# Minibinder mutations against small ribosomal subunit protein bS6

The target was bS6 from Marinimicrobia bacterium.

Target sequence: MKYYETLYIVKSEFEDDRLNKIQAEVDTYAKKKGGKIVNSYVWGKRRLAYEVDKERYGTFLLLQYGTDNTFTDEFNDWFELHKSVLAYMTIRLDEMPEVKEIRSSTPTETKADSSVKTDQSEQTADVSL

Starting binder: NEFLREIAMAALVFAAKFGKKAEMEELYMELRKAKSEEEQKRIVKKKMKSDPDFAKAVKEWFQ

Predicted structure:
Amino acid sequence: MKYYETLYIVKSEFEDDRLNKIQAEVDTYAKKKGGKIVNSYVWGKRRLAYEVDKERYGTFLLLQYGTDNTFTDEFNDWFELHKSVLAYMTIRLDEMPEVKEIRSSTPTETKADSSVKTDQSEQTADVSL
Amino acid sequence: NEFLREIAMAALVFAAKFGKKAEMEELYMELRKAKSEEEQKRIVKKKMKSDPDFAKAVKEWFQ
């Protein structure tokens, strides 16, 4: 299995819901092509040193994935056509990257007996700083 | 490491602006292979000396 990392910039004018949808579109495309996601998360919104596509701000996201059948050329072509993505770059990794803990469950209880929780600690942690 | 992350972001912006994505991808891979943050800084400083536009991108990123 070969591992890859894609760093990409999304227009920062989007609200969190739109940003999450774009991230999901990217993750879903990778999965459809046979990619197995190792990590997918937001690095943050930053002011850009140079304007990119007339944007002074962008949100940076990281996607790390493994695949047995390399599809990075197709992924790049897909990124080029995506109207919300300002920039992207992809490198091959020498080994599987370290799995980072993703805020996909509540911190106080396992997901086994609860299918719907409205409050996630990830959002609360951002506000506390 | 946080320095690597910050440089990767600055490099992507530079690559997008100046059409130098392949160069920045190679730089990023070199930085990931570096054994220390000090080696990473040395690599970045060398690139900054050879490319004034890259130097500007990095300096403004850390301002």
């Amino acid at each position: 299995m070969k591992y890859y990392e894609t760093l990409y910039i999304v227009k920062s004018e989007f609200e969190d819901d739109r940003l999450n949808k774009i991230q999901a579109e990217v993750d879903t495309y990778a999965k459809k092509k046979g990619g197995k996601i190792v990590n997918s998360y937001v690095w943050g919104k930053r002011r850009l040193a140079y304007e990119v596509d007339k944007e002074r701000y962008g949100t940076f996201l990281l996607l790390q994935y493994g695949t047995d059948n390399t599809f990075t050329d197709e992924f790049n072509d897909w990124f080029e056509l995506h109207k919300s993505v300002l920039a992207y770059m992809t490198i091959r990794l020498d080994e599987m990257p370290e799995v980072k803990e993703i805020r996909s469950s509540t911190p106080t209880e396992t997901k086994a007996d609860s299918s719907v929780k409205t409050d996630q600690s990830e959002q609360t942690a951002d506000v506390s700083l | 490491n946080e320095f690597l992350r910050e440089i990767a972001m600055a490099a992507l912006v530079f690559a997008a602006k100046f059409g130098k994505k392949a160069e920045m991808e190679e730089l990023y891979m070199e930085l990931r292979k570096a054994k220390s943050e000090e080696e990473q800084k040395r690599i970045v400083k060398k690139k900054m000396k050879s490319d004034p536009d890259f130097a500007k991108a990095v300096k403004e990123w850390f301002q």

All structures and effects on binding were computed predictions, not measurements.

## Helices 1 and 2 along the target's strands and loops

The first mutant was V13A, in binder helix 1, where valine packed against target L48, Y50 and F60. It was predicted to bind about as well as the starting binder, which remained the working design. Alanine only grazed target I9, L48 and Y50, suggesting that valine's packing was dispensable.

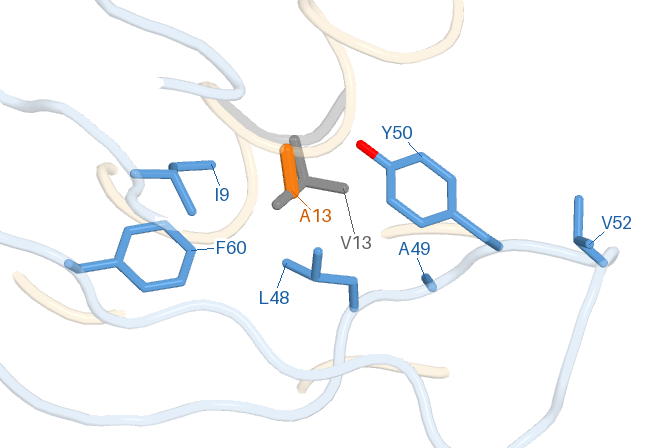
V13A near target L48, Y50 and F60, with the old side chain gray, the new one orange and target residues blue. Dashes in these pictures mark polar contacts in a single prediction; the description keeps to bonds found in a majority of the models.

In A8K+E25Q+E30D+R32Y, the original A8 touched target W43, and in helix 2, E25 lay along M89–I91, E30 had no steady contact, and R32 met E5, I91 and L93. Binding was expected to be stronger, and this became the working design. K8 took over R32's salt bridge to target E5, while Y32 packed on I91, L93 and D94 and hydrogen-bonded to D94's backbone. Binder K33 also paired with D94. The exchange may have satisfied both acidic sites, though no mutation was isolated.

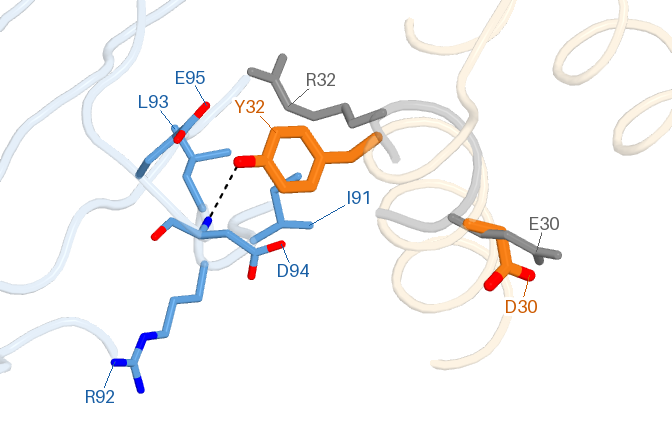
R32Y and E30D near target I91–E95, with the old binder laid onto the new pose.

K8A+M29R+A57S changed the binder's partners for target E5 and W43, I91, and Y50, respectively. The mutant was a weaker predicted binder than the working design. R29 paired with target D94 and S57 still touched Y50, but the E5 salt bridge and Y32's hold on D94 disappeared, probably outweighing the gain.

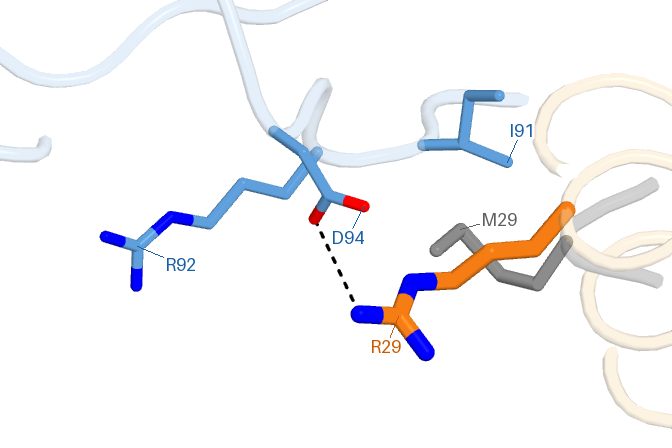
M29R near target I91, R92 and D94.

## Helix 1 and the hydrophobic strand surface

R5Y+E6Y+M9L+L12Y replaced residues that packed on target W43 (R5), paired with R46 (E6), touched both and F60 (M9), and lay among L7, I9 and A87–M89 (L12). The combination was predicted to strongly disfavor complex formation. No reliable pose emerged, so contacts could not explain the result.

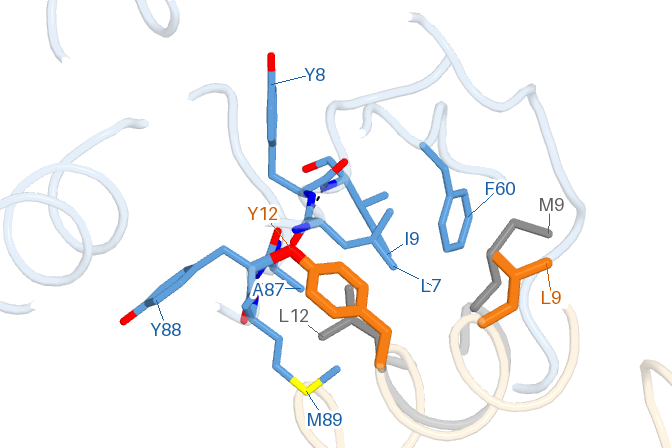
L12Y and M9L near target L7–I9, F60 and A87–M89.

L12F changed only the leucine among target L7, I9 and A87–M89. It made the modelled binding much worse. The ring added target Y8 and F60, but binder K21 and Y32 lost contacts, suggesting that extra bulk here unsettled helix 2.

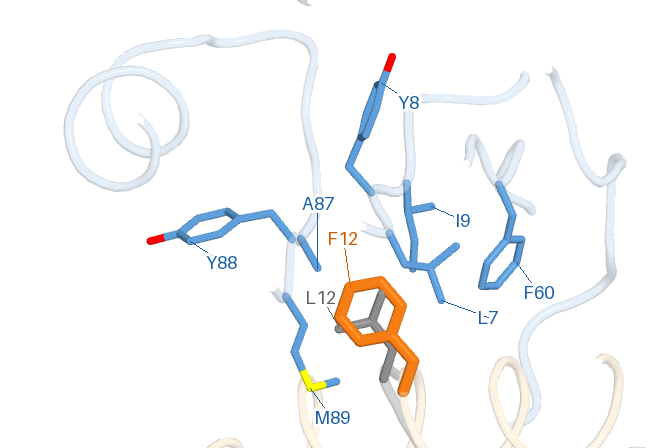
L12F among target L7–I9, F60 and A87–M89.

R5E+K8M+K33R altered binder R5, on target W43 near the like-charged K100, and the lysines paired with target E5 and D94. Weaker binding was expected. The new glutamate kept W43 and R33 kept D94, but M8 could not form a salt bridge, a plausible cause alongside Y32's lost hydrogen bond.

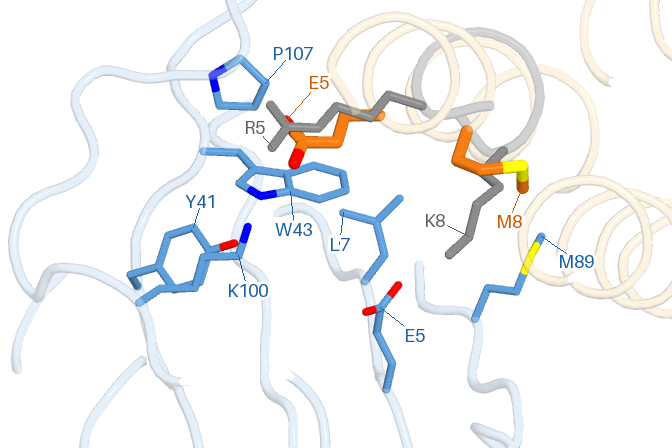
R5E and K8M near target E5, W43 and K100.

A11I enlarged a helix 1 residue with no steady target contact. The mutant was a stronger predicted binder and was carried forward. I11 merely brushed target M89, but binder L12 gained Y8, K21 paired with E80 and Y28 hydrogen-bonded to E5, while V13 left L48 and Y50. The benefit may have come indirectly, through reseated helices.

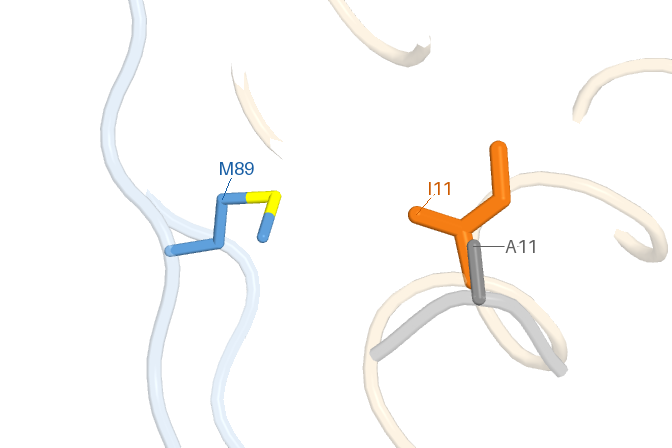
A11I beside target M89.

## The loop around target Y50

V13A+P52K+D53A changed V13, now resting on target F60, and two helix 4 residues: P52, without steady contact, and D53, which grazed Y50. It was predicted to favor complex formation and became the working design. A13 lightly touched target I9, L48 and F60, while K52 and A53 made no steady contact. The contacts did not explain the gain. V13A had been neutral earlier, hinting at helix 4 or the changed background.

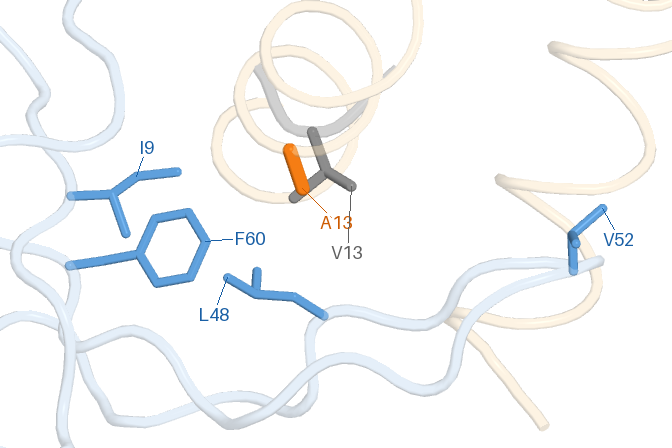
V13A near target I9, L48, V52 and F60.

## The Y88–I91 strand and adjoining surface

K21A+M24V+Q25R+K33M altered helix 2, where K21 and Q25 hydrogen-bonded to the backbones of target Y88 and T90, M24 grazed M89, and K33 paired with D94. The mutations made predicted binding much worse. V24 and R25 packed on M89, but both hydrogen bonds and the salt bridge vanished, probably leaving the helix poorly anchored.

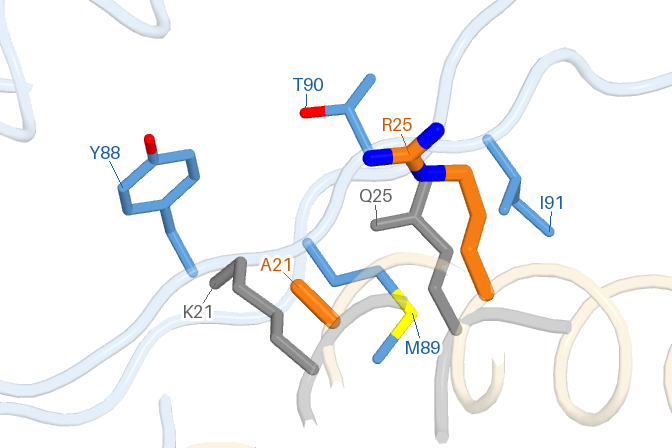
Q25R and K21A along target Y88–I91.

In M9F+Q25R+Y28M, the original M9 touched target W43, R46 and F60, Q25 met M89 and T90, and Y28 hydrogen-bonded to E5 while packing on L7, M89 and I91. Binding was expected to weaken. F9 traded target R46 for L7, L61 and L62, R25 kept the T90 bond, and M28 lost E5. The larger ring or the missing hydroxyl could have been responsible.

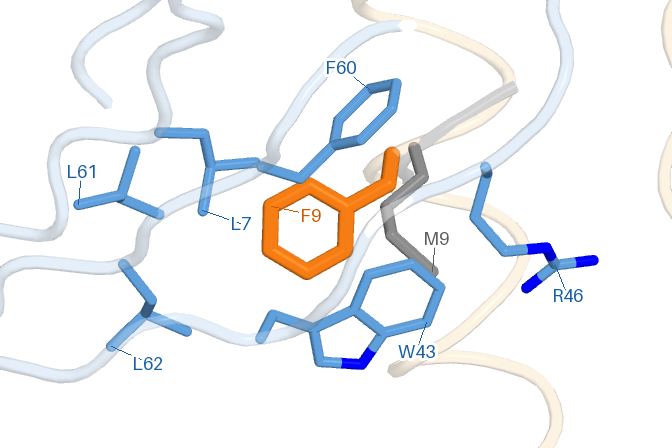
M9F near target L7, W43, R46 and F60–L62.

L12F+A16N+M29K replaced the leucine on target L7–I9 and A87–M89, an alanine grazing A87, and a methionine on I91. This mutant was a far weaker predicted binder. N16 packed on A87 and K29 scarcely reached I91. Binder K21 and Y32 again lost packing, as with L12F alone, so the phenylalanine may have sufficed.

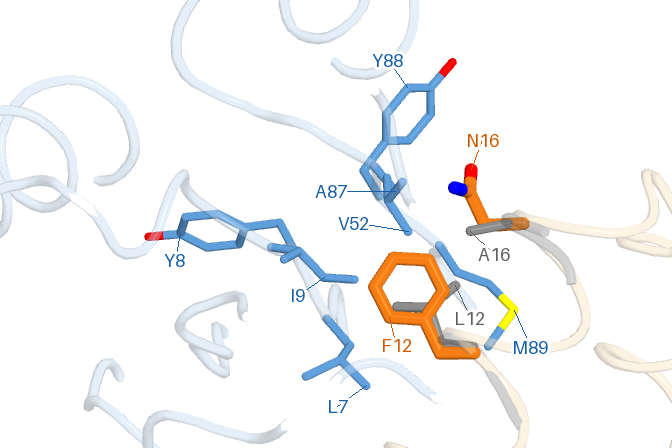
L12F and A16N near target L7–I9 and A87–M89, with the old binder laid onto the new pose.

## Target E5 and the surrounding aromatic residues

K8L replaced the lysine that paired with target E5 and lay against W43. It was predicted to disfavor complex formation. Leucine retained W43, but the salt bridge and binder Y32's hydrogen bond were lost. This single mutation suggested that the charge mattered beyond packing, consistent with the alanine and methionine mutants.

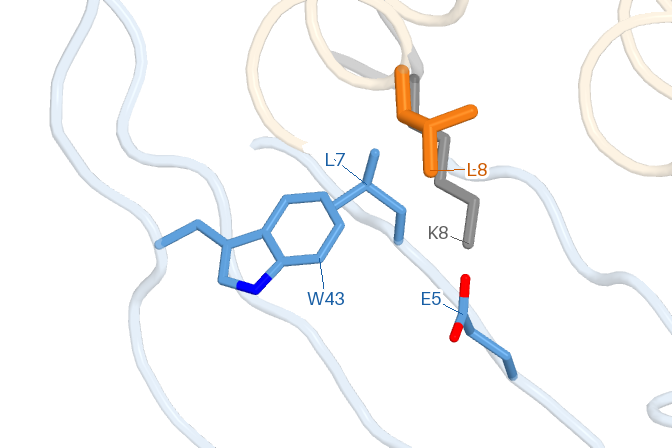
K8L near target E5, L7 and W43.

L12I+K17F+K33Y changed the leucine on the target's strands and the lysines on target Y50 and D94. It made modelled binding worse. I12 traded target Y8 for F60, and F17 spread over L48, Y50 and V52. Y33 touched D94 without a salt bridge, and Y32 lost its hydrogen bond. Added loop packing apparently could not offset the other changes.

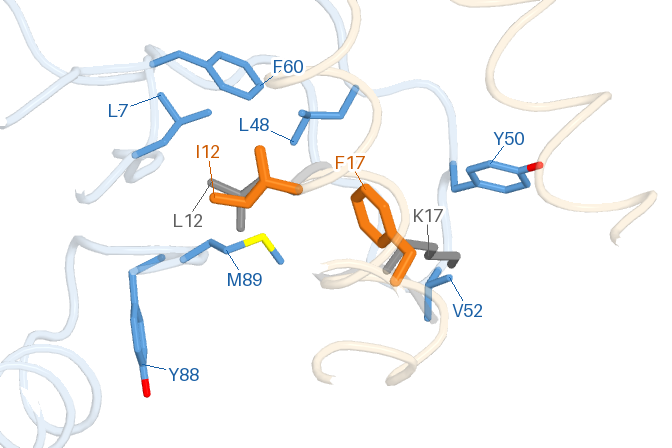
L12I and K17F near target L7, L48, Y50, V52 and M89.

In R5L+A13Y+Y28V+W61F, the original R5 touched target W43, A13 grazed I9, L48 and F60, Y28 spanned E5, L7, M89 and I91, and W61 packed on R46 and F60. Much weaker binding was expected. L5, Y13 and F61 all packed on the target, but V28 reached only I91 and binder E6 lost its R46 salt bridge. Either loss could have contributed.

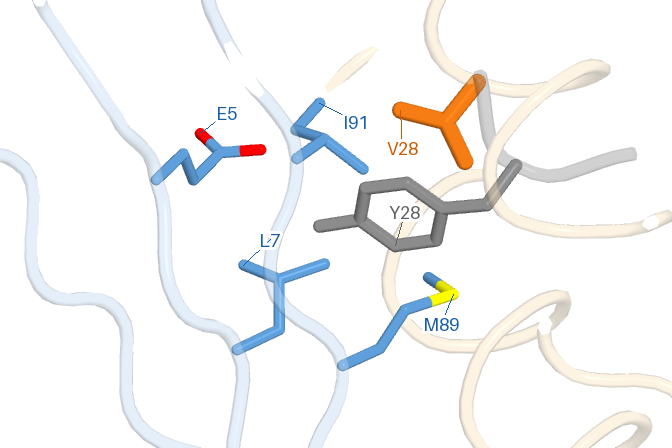
Y28V near target E5, L7, M89 and I91.

## Polar contacts at the interface margins

K8M+Q25E+Y32R replaced the partners of target E5, the T90 backbone and the D94 backbone, respectively. The mutant was a far weaker predicted binder. R32 recovered the E5 salt bridge but left L93 and D94, and E25 made no bond to T90. Pairing E5 from position 32 thus seemed a poor substitute for the K8 and Y32 arrangement.

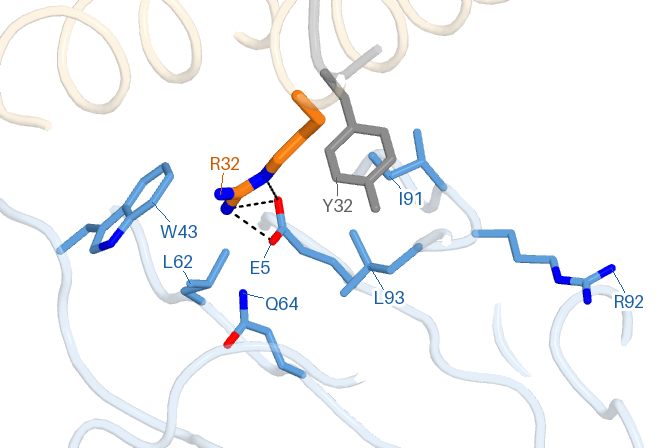
Y32R near target E5 and I91–L93.

E6D+K21R+K56Y+E60Q altered the partners of target R46 and Y88, plus helix 4 residues K56, without steady contact, and E60, which grazed A49. It was predicted to disfavor complex formation. D6 and R21 preserved their interactions, while Y56 and Q60 packed on target Y50 and A49, so the contacts offered no clear explanation.

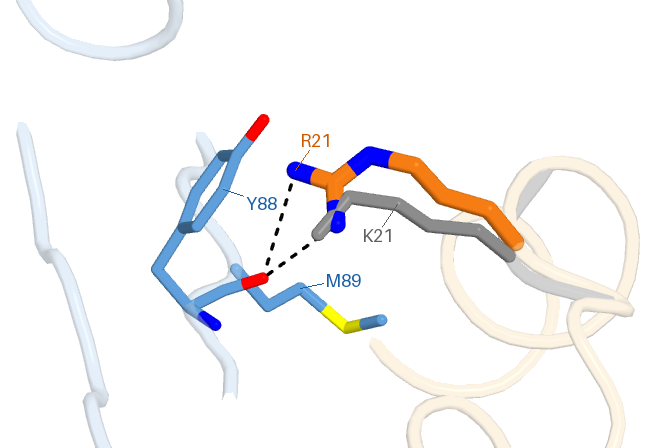
K21R beside target Y88 and M89.

E6K+K21L+Y32D+E60R replaced residues contacting target R46, Y88, I91–D94 and, lightly, A49. The mutations made predicted binding much worse. K6 lost the salt bridge, L21 left Y88, D32 sat near the like-charged target E5, and R60 only brushed A49 and Y50. Lost anchors and charge repulsion probably acted together.

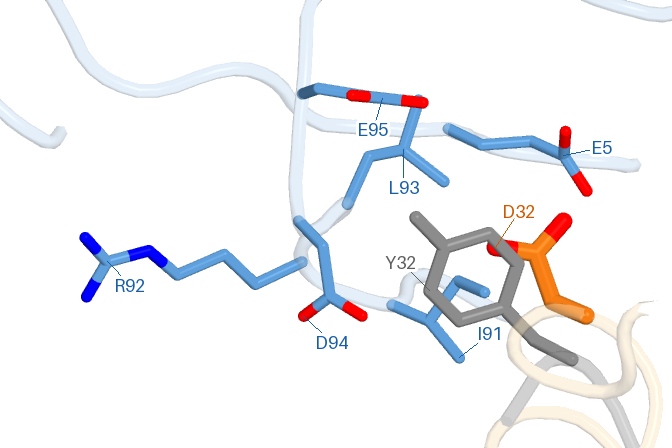
Y32D near target E5 and I91–E95.

## The interface as a whole

The best design carried A8K+A11I+V13A+E25Q+E30D+R32Y+P52K+D53A and was predicted to bind far better than the starting binder, with a confidently modelled interface.

Final binder: NEFLREIKMAILAFAAKFGKKAEMQELYMDLYKAKSEEEQKRIVKKKMKSDKAFAKAVKEWFQ

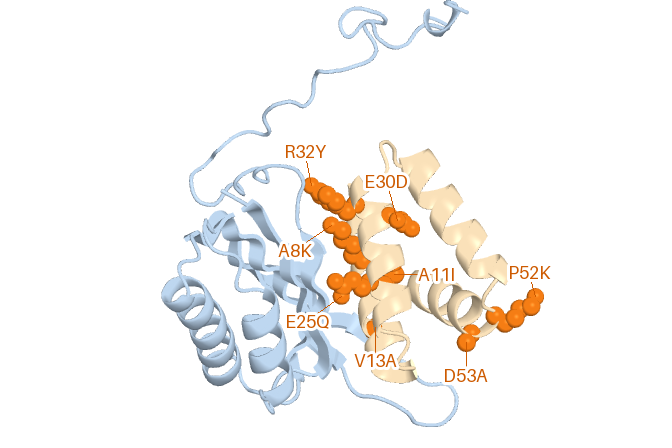
The final complex, with the target pale blue, the binder pale orange and mutated side chains as orange spheres.

The predictions favored a closely fitted hydrophobic center bordered by polar anchors. Single mutations supported leucine at binder position 12, on target L7–I9 and A87–M89, lysine at 8 for target E5, and isoleucine over alanine at 11.

Evidence elsewhere came mainly from combined mutations. In helix 2, it favored K21 and Q25 as hydrogen-bond donors to the target's Y88 and T90 backbones, M29 on I91, tyrosines at 28 and 32 for packing and hydrogen bonding, and a positive residue at 33 for D94. Binder M9 and W61 covered target R46 and F60, with acidic E6 pairing with R46, while position 13 could stay small.

The predictions argued against aromatic bulk at 12, uncharged residues at 8, like charges beside target E5 or R46, and trading polar anchors for extra packing on the Y50 loop.